The target is a head-tail connector protein from Fructilactobacillus, possibly a single domain of it.

Target sequence: MFNYQLDNDETLEEFKNFMNILSDNDDSICRMCLKAAESYVQNAIGFELPSFYAKGSDAYDLYKQAVFAFAGTNFTNRIAYADSAQYESNLTGKSYIGSLRGMYLIELENAEKAGDKG

The starting design is an 81-residue minibinder: NDFFEEAIELLIAMFPGAEEYREPLREAFENGEYDDAAEFLEDLAEELEEVKEENEGEDYDAAEQAKAFVEAFLEVVKEEQ

Predicted structure:
Amino acid sequence: MFNYQLDNDETLEEFKNFMNILSDNDDSICRMCLKAAESYVQNAIGFELPSFYAKGSDAYDLYKQAVFAFAGTNFTNRIAYADSAQYESNLTGKSYIGSLRGMYLIELENAEKAGDKG
Amino acid sequence: NDFFEEAIELLIAMFPGAEEYREPLREAFENGEYDDAAEFLEDLAEELEEVKEENEGEDYDAAEQAKAFVEAFLEVVKEEQ
Repeated sequence: MFNYQLDNDETLEEFKNFMNILSDNDDSICRMCLKAAESYVQNAIGFELPSFYAKGSDAYDLYKQAVFAFAGTNFTNRIAYADSAQYESNLTGKSYIGSLRGMYLIELENAEKAGDKG
Repeated sequence: NDFFEEAIELLIAMFPGAEEYREPLREAFENGEYDDAAEFLEDLAEELEEVKEENEGEDYDAAEQAKAFVEAFLEVVKEEQ
């Protein structure tokens, strides 16, 4: 079950700054790209600990960076697509996912041992 | 409306095989037939799952990301109902 942590106005503005988007004209598409990227990233990591993705968690900043990397690629493909068809690999985003998977396994193990570390 | 048109074109950019859905989706959105639009998107998500199962590496990742976009689009469509 996906829990969209980044579906808010503050994150939208951060993403627009990340992409150097100056206009509000693409806000709805930006939100959809972010939502799709959140779904993809969480699916690549896991759903046992929804709090792992929440604002204030140790992973939140890196998670947000992973989401921005994938959302940015999707948004850029929209703009560049006049000439060509294919989705391109996002090596930076995949590297972030790898790091997040390592953190996730540690947090999952800690939660199972303690029941709730808080 | 411009949002749905842009979302349809982005979907096709991510997965060119979705081109056949352009007109059915456009008509459904223009007529407010969000149930029909949702059904088209659900069919497309199933198609992308099959593409994932038949591929690996870069093509698997691309299909997974396209499917994630279709599912996000489907959620938006369901909220309009």

All structures and binding outcomes here are computed predictions, and none has been measured experimentally.

The site is mostly helical. Target residues Ile29, Met32, Ala36, Tyr40 and Phe70 form a largely nonpolar surface, accompanied by the polar Asn74 and the charged Asp26, Lys35, Arg78 and Lys94. Binder helix 1 lies against target Ile29, Met32 and Arg78, while binder helix 4 runs past target Met32, Ala36 and Tyr40. All mutations are in the binder, and each mutant is made from and compared with the running best, initially the starting design.

## Mutant 1

Q65I, F69V and A72I together weaken the modelled interaction. In the starting design, binder Gln65 rests against target Tyr40 and Phe70, binder Phe69 covers target Met32 and Ala36, and binder Ala72 meets target Lys35 and Ala36. The mutant cannot be placed reliably on the target. Losing an aromatic ring and putting three β-branched residues into one helix may both contribute.

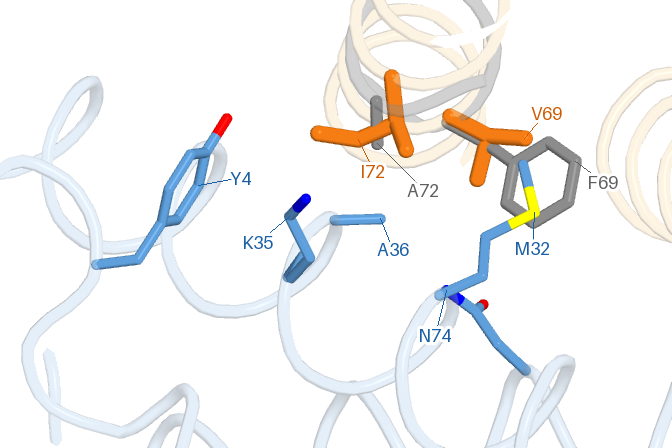
A72I and F69V, with old side chains in gray, new ones in orange, and target Tyr4, Met32, Lys35, Ala36 and Asn74 in blue. Each close-up shows one of several predicted models, with close polar atoms joined by dashes; only those that persist from model to model count as bonds in the text.

## Mutant 2

Predicted binding is reduced by E6D, D61V and A68E. Beforehand, binder Glu6 and Asp61 form salt bridges with target Arg78 and Lys94, respectively, and binder Ala68 touches target Tyr40. Valine cannot form a salt bridge, and aspartate has less reach than glutamate, but the mutant's position is too uncertain to establish a cause.

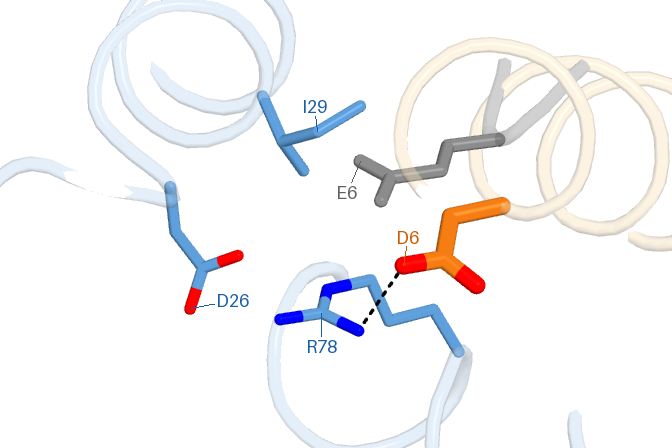
E6D beside target Asp26, Ile29 and Arg78.

## Mutant 3

With A7Y and D61F, the modelled interaction gets weaker. Aromatic rings replace the small binder Ala7, which sits against target Met32, and binder Asp61, the charge partner of target Lys94. No dependable arrangement of the complex emerges, so crowding and the loss of the charge pair remain only possible explanations.

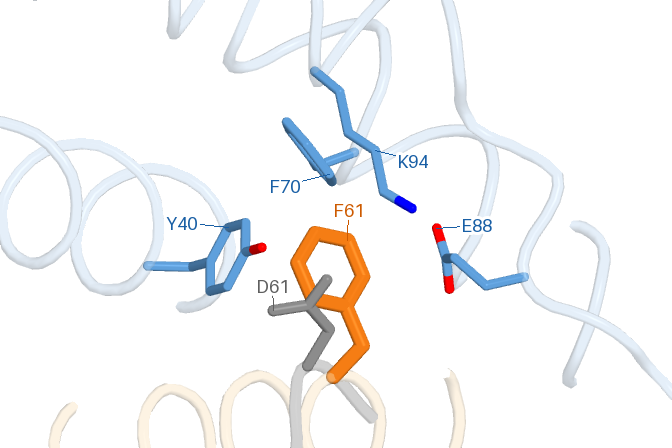
D61F with target Tyr40, Phe70, Glu88 and Lys94.

## Mutant 4

L10N, P16K and F73Y reduce predicted binding. Binder Leu10 originally leans on target Arg78 and binder Phe73 on target Met32, whereas binder Pro16, in helix 2, only grazes target Gln86. Added polarity may be unsuited to the nonpolar contacts, although the mutant's own contacts cannot be assigned with confidence.

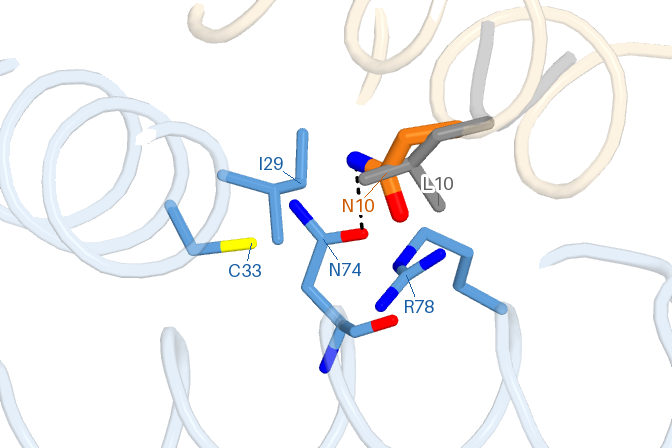
L10N among target Ile29, Cys33, Asn74 and Arg78.

## Mutant 5

F69Y leaves predicted binding essentially unchanged. Binder Tyr69 covers target Met32 and Ala36 just as phenylalanine does, which suggests that the ring supplies the contact and the hydroxyl adds little. The mutation is not kept.

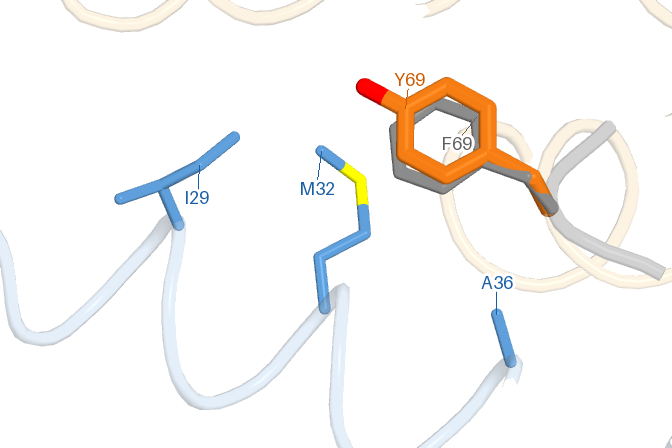
F69Y with target Ile29, Met32 and Ala36.

## Mutant 6

The pair E6L and E75D gives a weaker modelled interaction. Binder Glu6 lies near the like-charged target Asp26 but pairs with target Arg78, and binder Glu75 hydrogen-bonds to target Tyr4. Leucine would remove the attraction along with the repulsion, and aspartate may be too short for the hydrogen bond. The mutant has no reliable placement, and the starting design remains the running best.

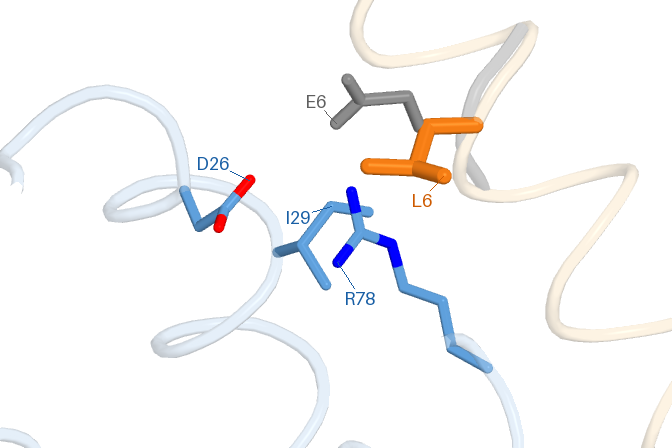
E6L, with the mutant laid onto the earlier design's pose, near target Asp26, Ile29 and Arg78.

## Mutant 7

E46A and A72V improve predicted binding, and both are carried forward. Binder Val72 keeps alanine's contacts with target Lys35 and Ala36 and also reaches target Met32. Binder position 46, in helix 3, makes no consistent target contact before or after, and binder Asp61 loses its packing against target Lys94. Valine's extra nonpolar surface is the likelier source of the gain, though it is not tested alone.

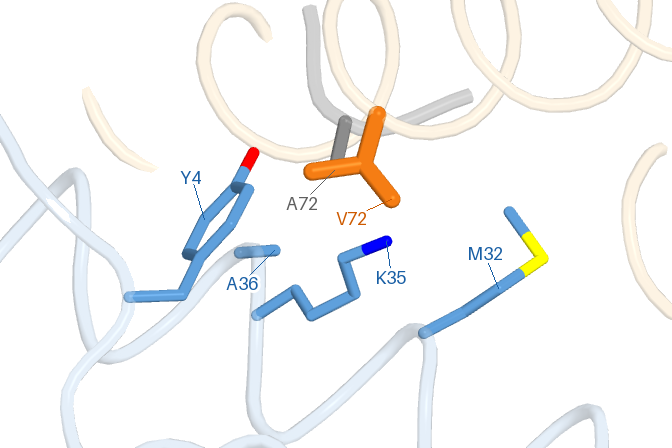
A72V with target Tyr4, Met32, Lys35 and Ala36.

## Mutant 8

The modelled interaction gets weaker with A13V, E58R and E64Y. Binder residue 13 shifts from target Tyr81 to target Asn77 and Arg78. Binder Arg58 trades glutamate's glancing contacts for packing on target Tyr87 and a salt bridge with target Asp83, while binder Tyr64 stays on target Tyr40. These apparently favorable contacts do not explain the decline.

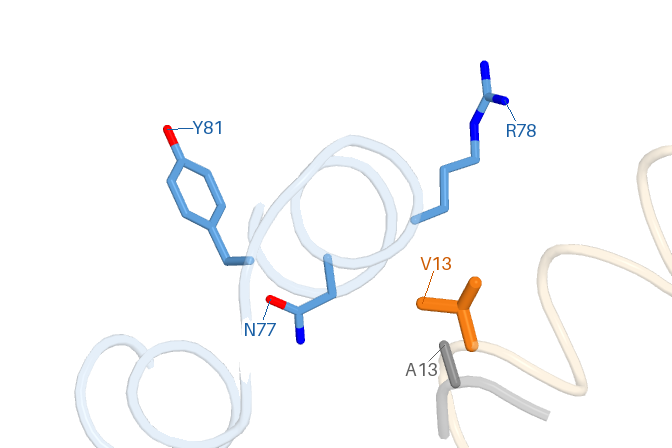
A13V beside target Asn77, Arg78 and Tyr81.

## Mutant 9

On its own, Q65I reduces predicted binding. Binder Gln65 touches both Tyr40 and Phe70 of the target, whereas isoleucine retains only the tyrosine contact. A shorter side chain that branches close to the backbone appears less able to span this part of the site.

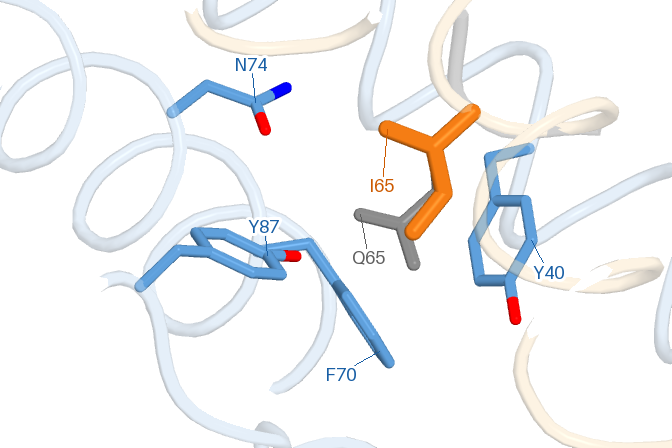
Q65I among target Tyr40, Phe70, Asn74 and Tyr87.

## Mutant 10

A7I makes the modelled interaction much weaker. Binder Ile7 adds target Ile29 to alanine's contact with target Met32. However, binder Glu6 loses its salt bridge with target Arg78, and binder Ala68 leaves target Ala36. The extra bulk plausibly acts as a wedge, disturbing the seating of both helices.

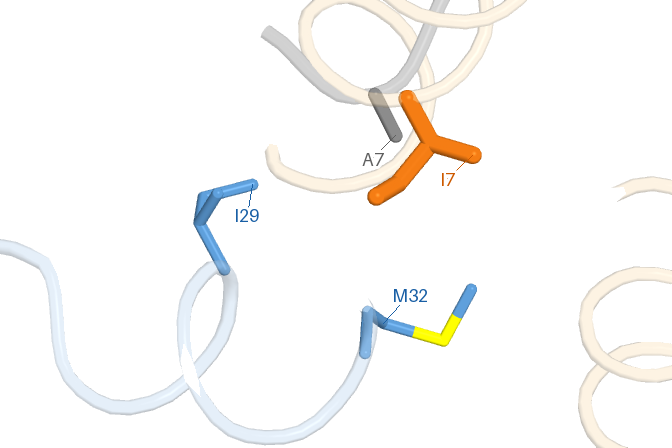
A7I against target Ile29 and Met32.

## Mutant 11

Predicted binding is reduced with A7N. Binder Asn7 still meets target Met32, but binder Phe3 and Glu6 lose target Ile29, and binder Ala68 moves from target Ala36 to Tyr40. Since both polar and nonpolar replacements fare worse than alanine, size seems to be the constraint here.

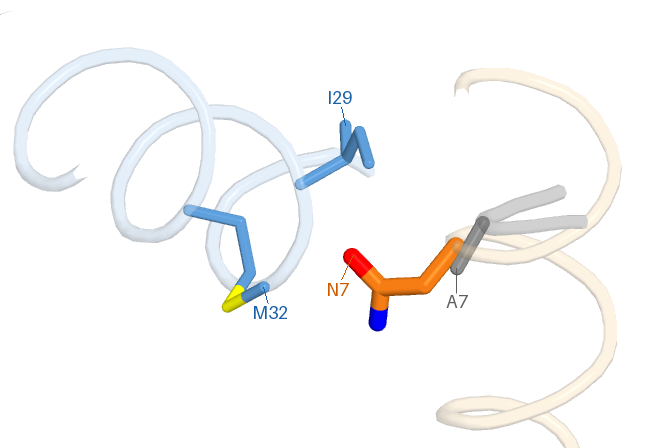
A7N against target Ile29 and Met32.

## Mutant 12

L10I makes the modelled interaction much stronger and gives the new running best. Whereas binder Leu10 rests on target Arg78, isoleucine also engages target Ile29 and Asn74. Nearby, binder Glu9 and Ala13 gain contacts with target Arg78 and Asn77, respectively. In helix 4, binder Asp61 gains a hydrogen bond to target Tyr40, though binder Ala68 loses target Ala36. Leucine and isoleucine are isomers, so the benefit probably comes from a shape that seats helix 1 better.

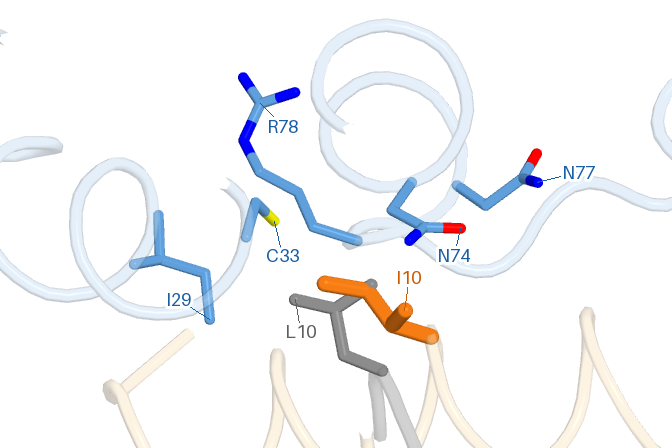
L10I among target Ile29, Cys33, Asn74, Asn77 and Arg78.

## Mutant 13

Together, F3Y, E9N and F69W improve predicted binding, and all are kept. Binder Trp69 extends phenylalanine's coverage of target Met32 and Ala36 to target Ile29 and Cys33, as suits a broad ring on a nonpolar patch. Binder Asn9 gives up glutamate's contact with target Ala80 but hydrogen-bonds to the backbone of target Arg78. Binder Tyr3 retains target Ser28 and Met32 while losing Ile29 in this model, and binder Val76 gains contact with target Met32. The individual contributions cannot be separated.

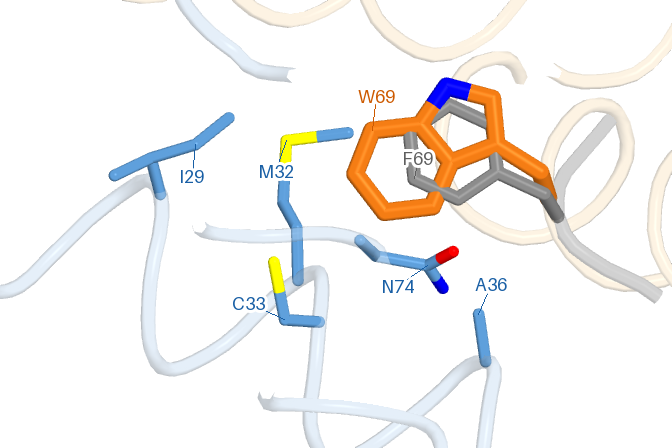
F69W with target Ile29, Met32, Cys33, Ala36 and Asn74.

## Mutant 14

F73L and E75D weaken the modelled interaction. Binder Leu73 only brushes target Met32, where phenylalanine sits firmly, and binder Ala7 also loses that methionine. Binder Glu75 forms a salt bridge with target Lys35 in the running best, but aspartate finds no lasting partner. Both replacements may simply be too short.

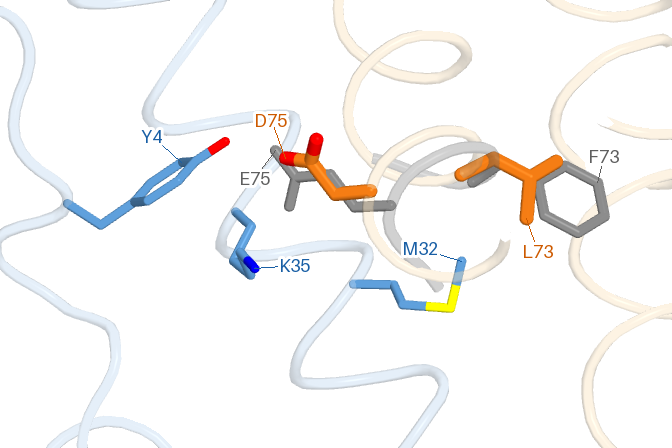
F73L and E75D near target Tyr4, Met32 and Lys35.

## Mutant 15

With M14N, E64A and Q65M, the modelled interaction gets stronger, and this mutant becomes the running best. Binder Asn14 exchanges methionine's contact with target Tyr87 for a hydrogen bond to target Asn74. Binder Ala64 stays against target Tyr40, and binder Met65 spans target Tyr40 and Phe70 as glutamine does. Binder Glu75 gains a hydrogen bond to target Tyr4, while binder Asp61 loses its bond to target Tyr40. Both the amide pairing and a less polar surface facing the aromatic rings could help, but neither is isolated.

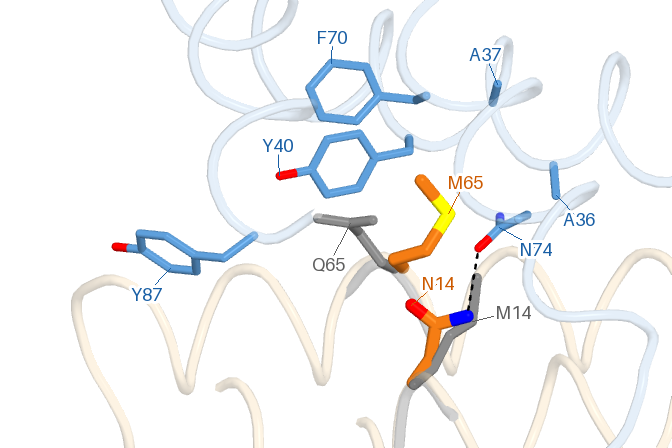
Q65M and M14N with target Tyr40, Phe70, Asn74 and Tyr87.

## Mutant 16

A64D and A68G reduce predicted binding. Binder Asp64 still touches target Tyr40, but binder Gly68 loses alanine's contact with that ring and scarcely reaches target Ala36. The hydrogen bond from binder Glu75 to target Tyr4 also disappears. The missing methyl group, glycine's low helix propensity and a charge beside the ring are all plausible costs.

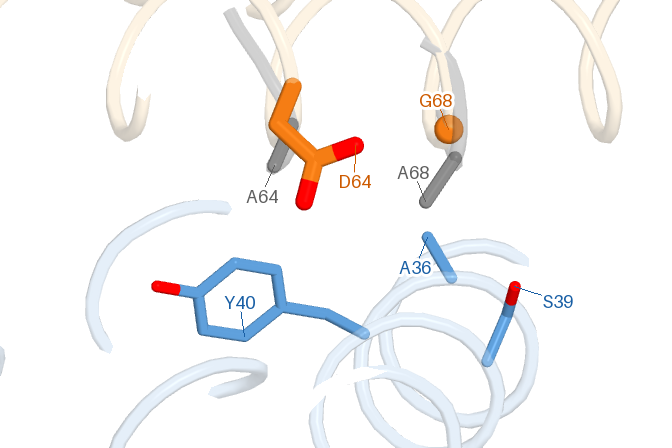
A68G and A64D beside target Ala36, Ser39 and Tyr40.

## Mutant 17

Predicted binding is about the same after K52R and E75R, so neither is retained. Binder position 52, in helix 3, has no regular target contact with either side chain. Binder Arg75 keeps the hydrogen bond to target Tyr4 but loses the salt bridge with target Lys35, while binder Asn9 picks up target Ile79. That salt bridge may be dispensable, or its loss may be offset.

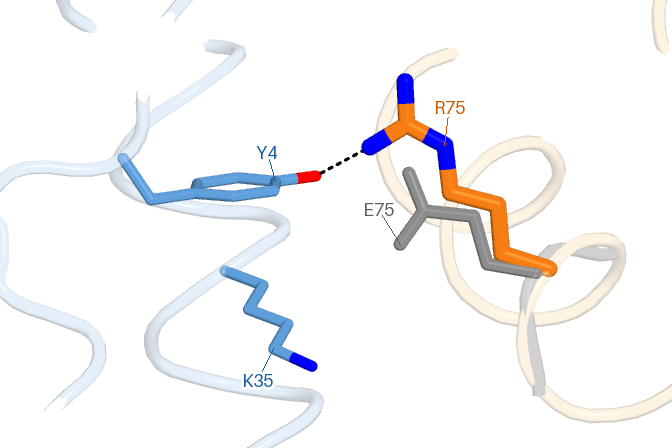
E75R with target Tyr4 and Lys35.

## Mutant 18

M65L makes little difference to the modelled interaction, and the running best keeps methionine. Binder Leu65 holds target Tyr40 but loses target Phe70. Because Q65I loses the same contact and fares worse, that loss alone is unlikely to explain the earlier result; isoleucine's β-branching or the different surrounding sequence may matter.

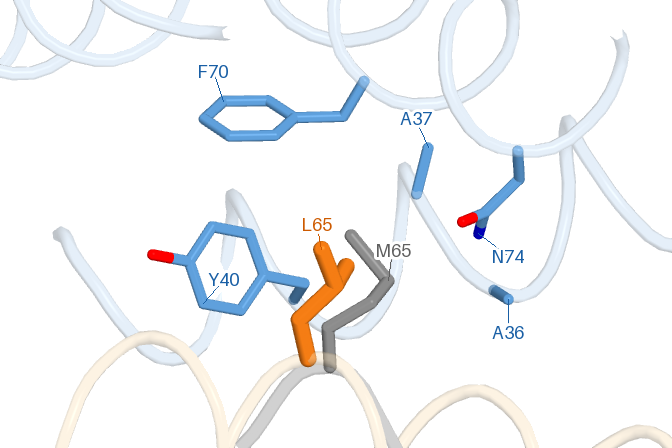
M65L among target Ala36, Ala37, Tyr40, Phe70 and Asn74.

## Final design

The overall best is mutant 15, with predicted binding greatly improved over the start. It carries F3Y, E9N, L10I, M14N, E46A, E64A, Q65M, F69W and A72V, and its interface is modelled with confidence.

Final sequence: NDYFEEAINILIANFPGAEEYREPLREAFENGEYDDAAEFLEDLAAELEEVKEENEGEDYDAAAMAKAWVEVFLEVVKEEQ

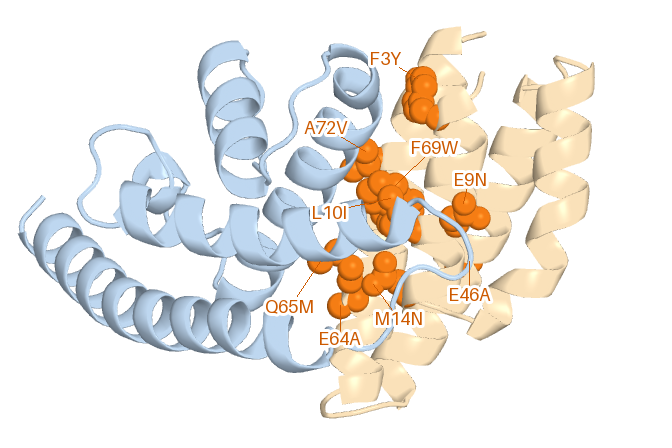
The final complex, with the target in pale blue, the binder in pale orange and side chains that differ from the start as orange spheres.

## What the target favors

The predictions favor close nonpolar packing of binder helices 1 and 4 around target Ile29, Met32 and Ala36. The clearest evidence, from single mutations, supports isoleucine at binder position 10 and a small alanine at position 7. Binder Tyr3, Trp69, Val72, Phe73 and Val76 complete the cover over target Met32, although their separate contributions are unresolved.

Against target Tyr40, the favored binder has alanines at positions 64 and 68 and methionine or leucine at 65. Its polar contacts run from binder Glu6 and Asn9 to target Arg78, from binder Asn14 to target Asn74, and from binder Asp61 to target Lys94. At binder position 75, a long polar side chain, either glutamate or arginine, reaches target Tyr4.

The predictions argue against enlarging binder position 7 or placing isoleucine at 65. Less certainly, because the evidence comes from combined mutations, they disfavor replacing the rings at binder positions 69 and 73 with smaller aliphatic groups, putting glycine or glutamate at 68, shortening the glutamates at 6 and 75, and removing the charges at 6 and 61. Extra contacts alone do not ensure a stronger modelled interaction, particularly when they come at the expense of existing ones.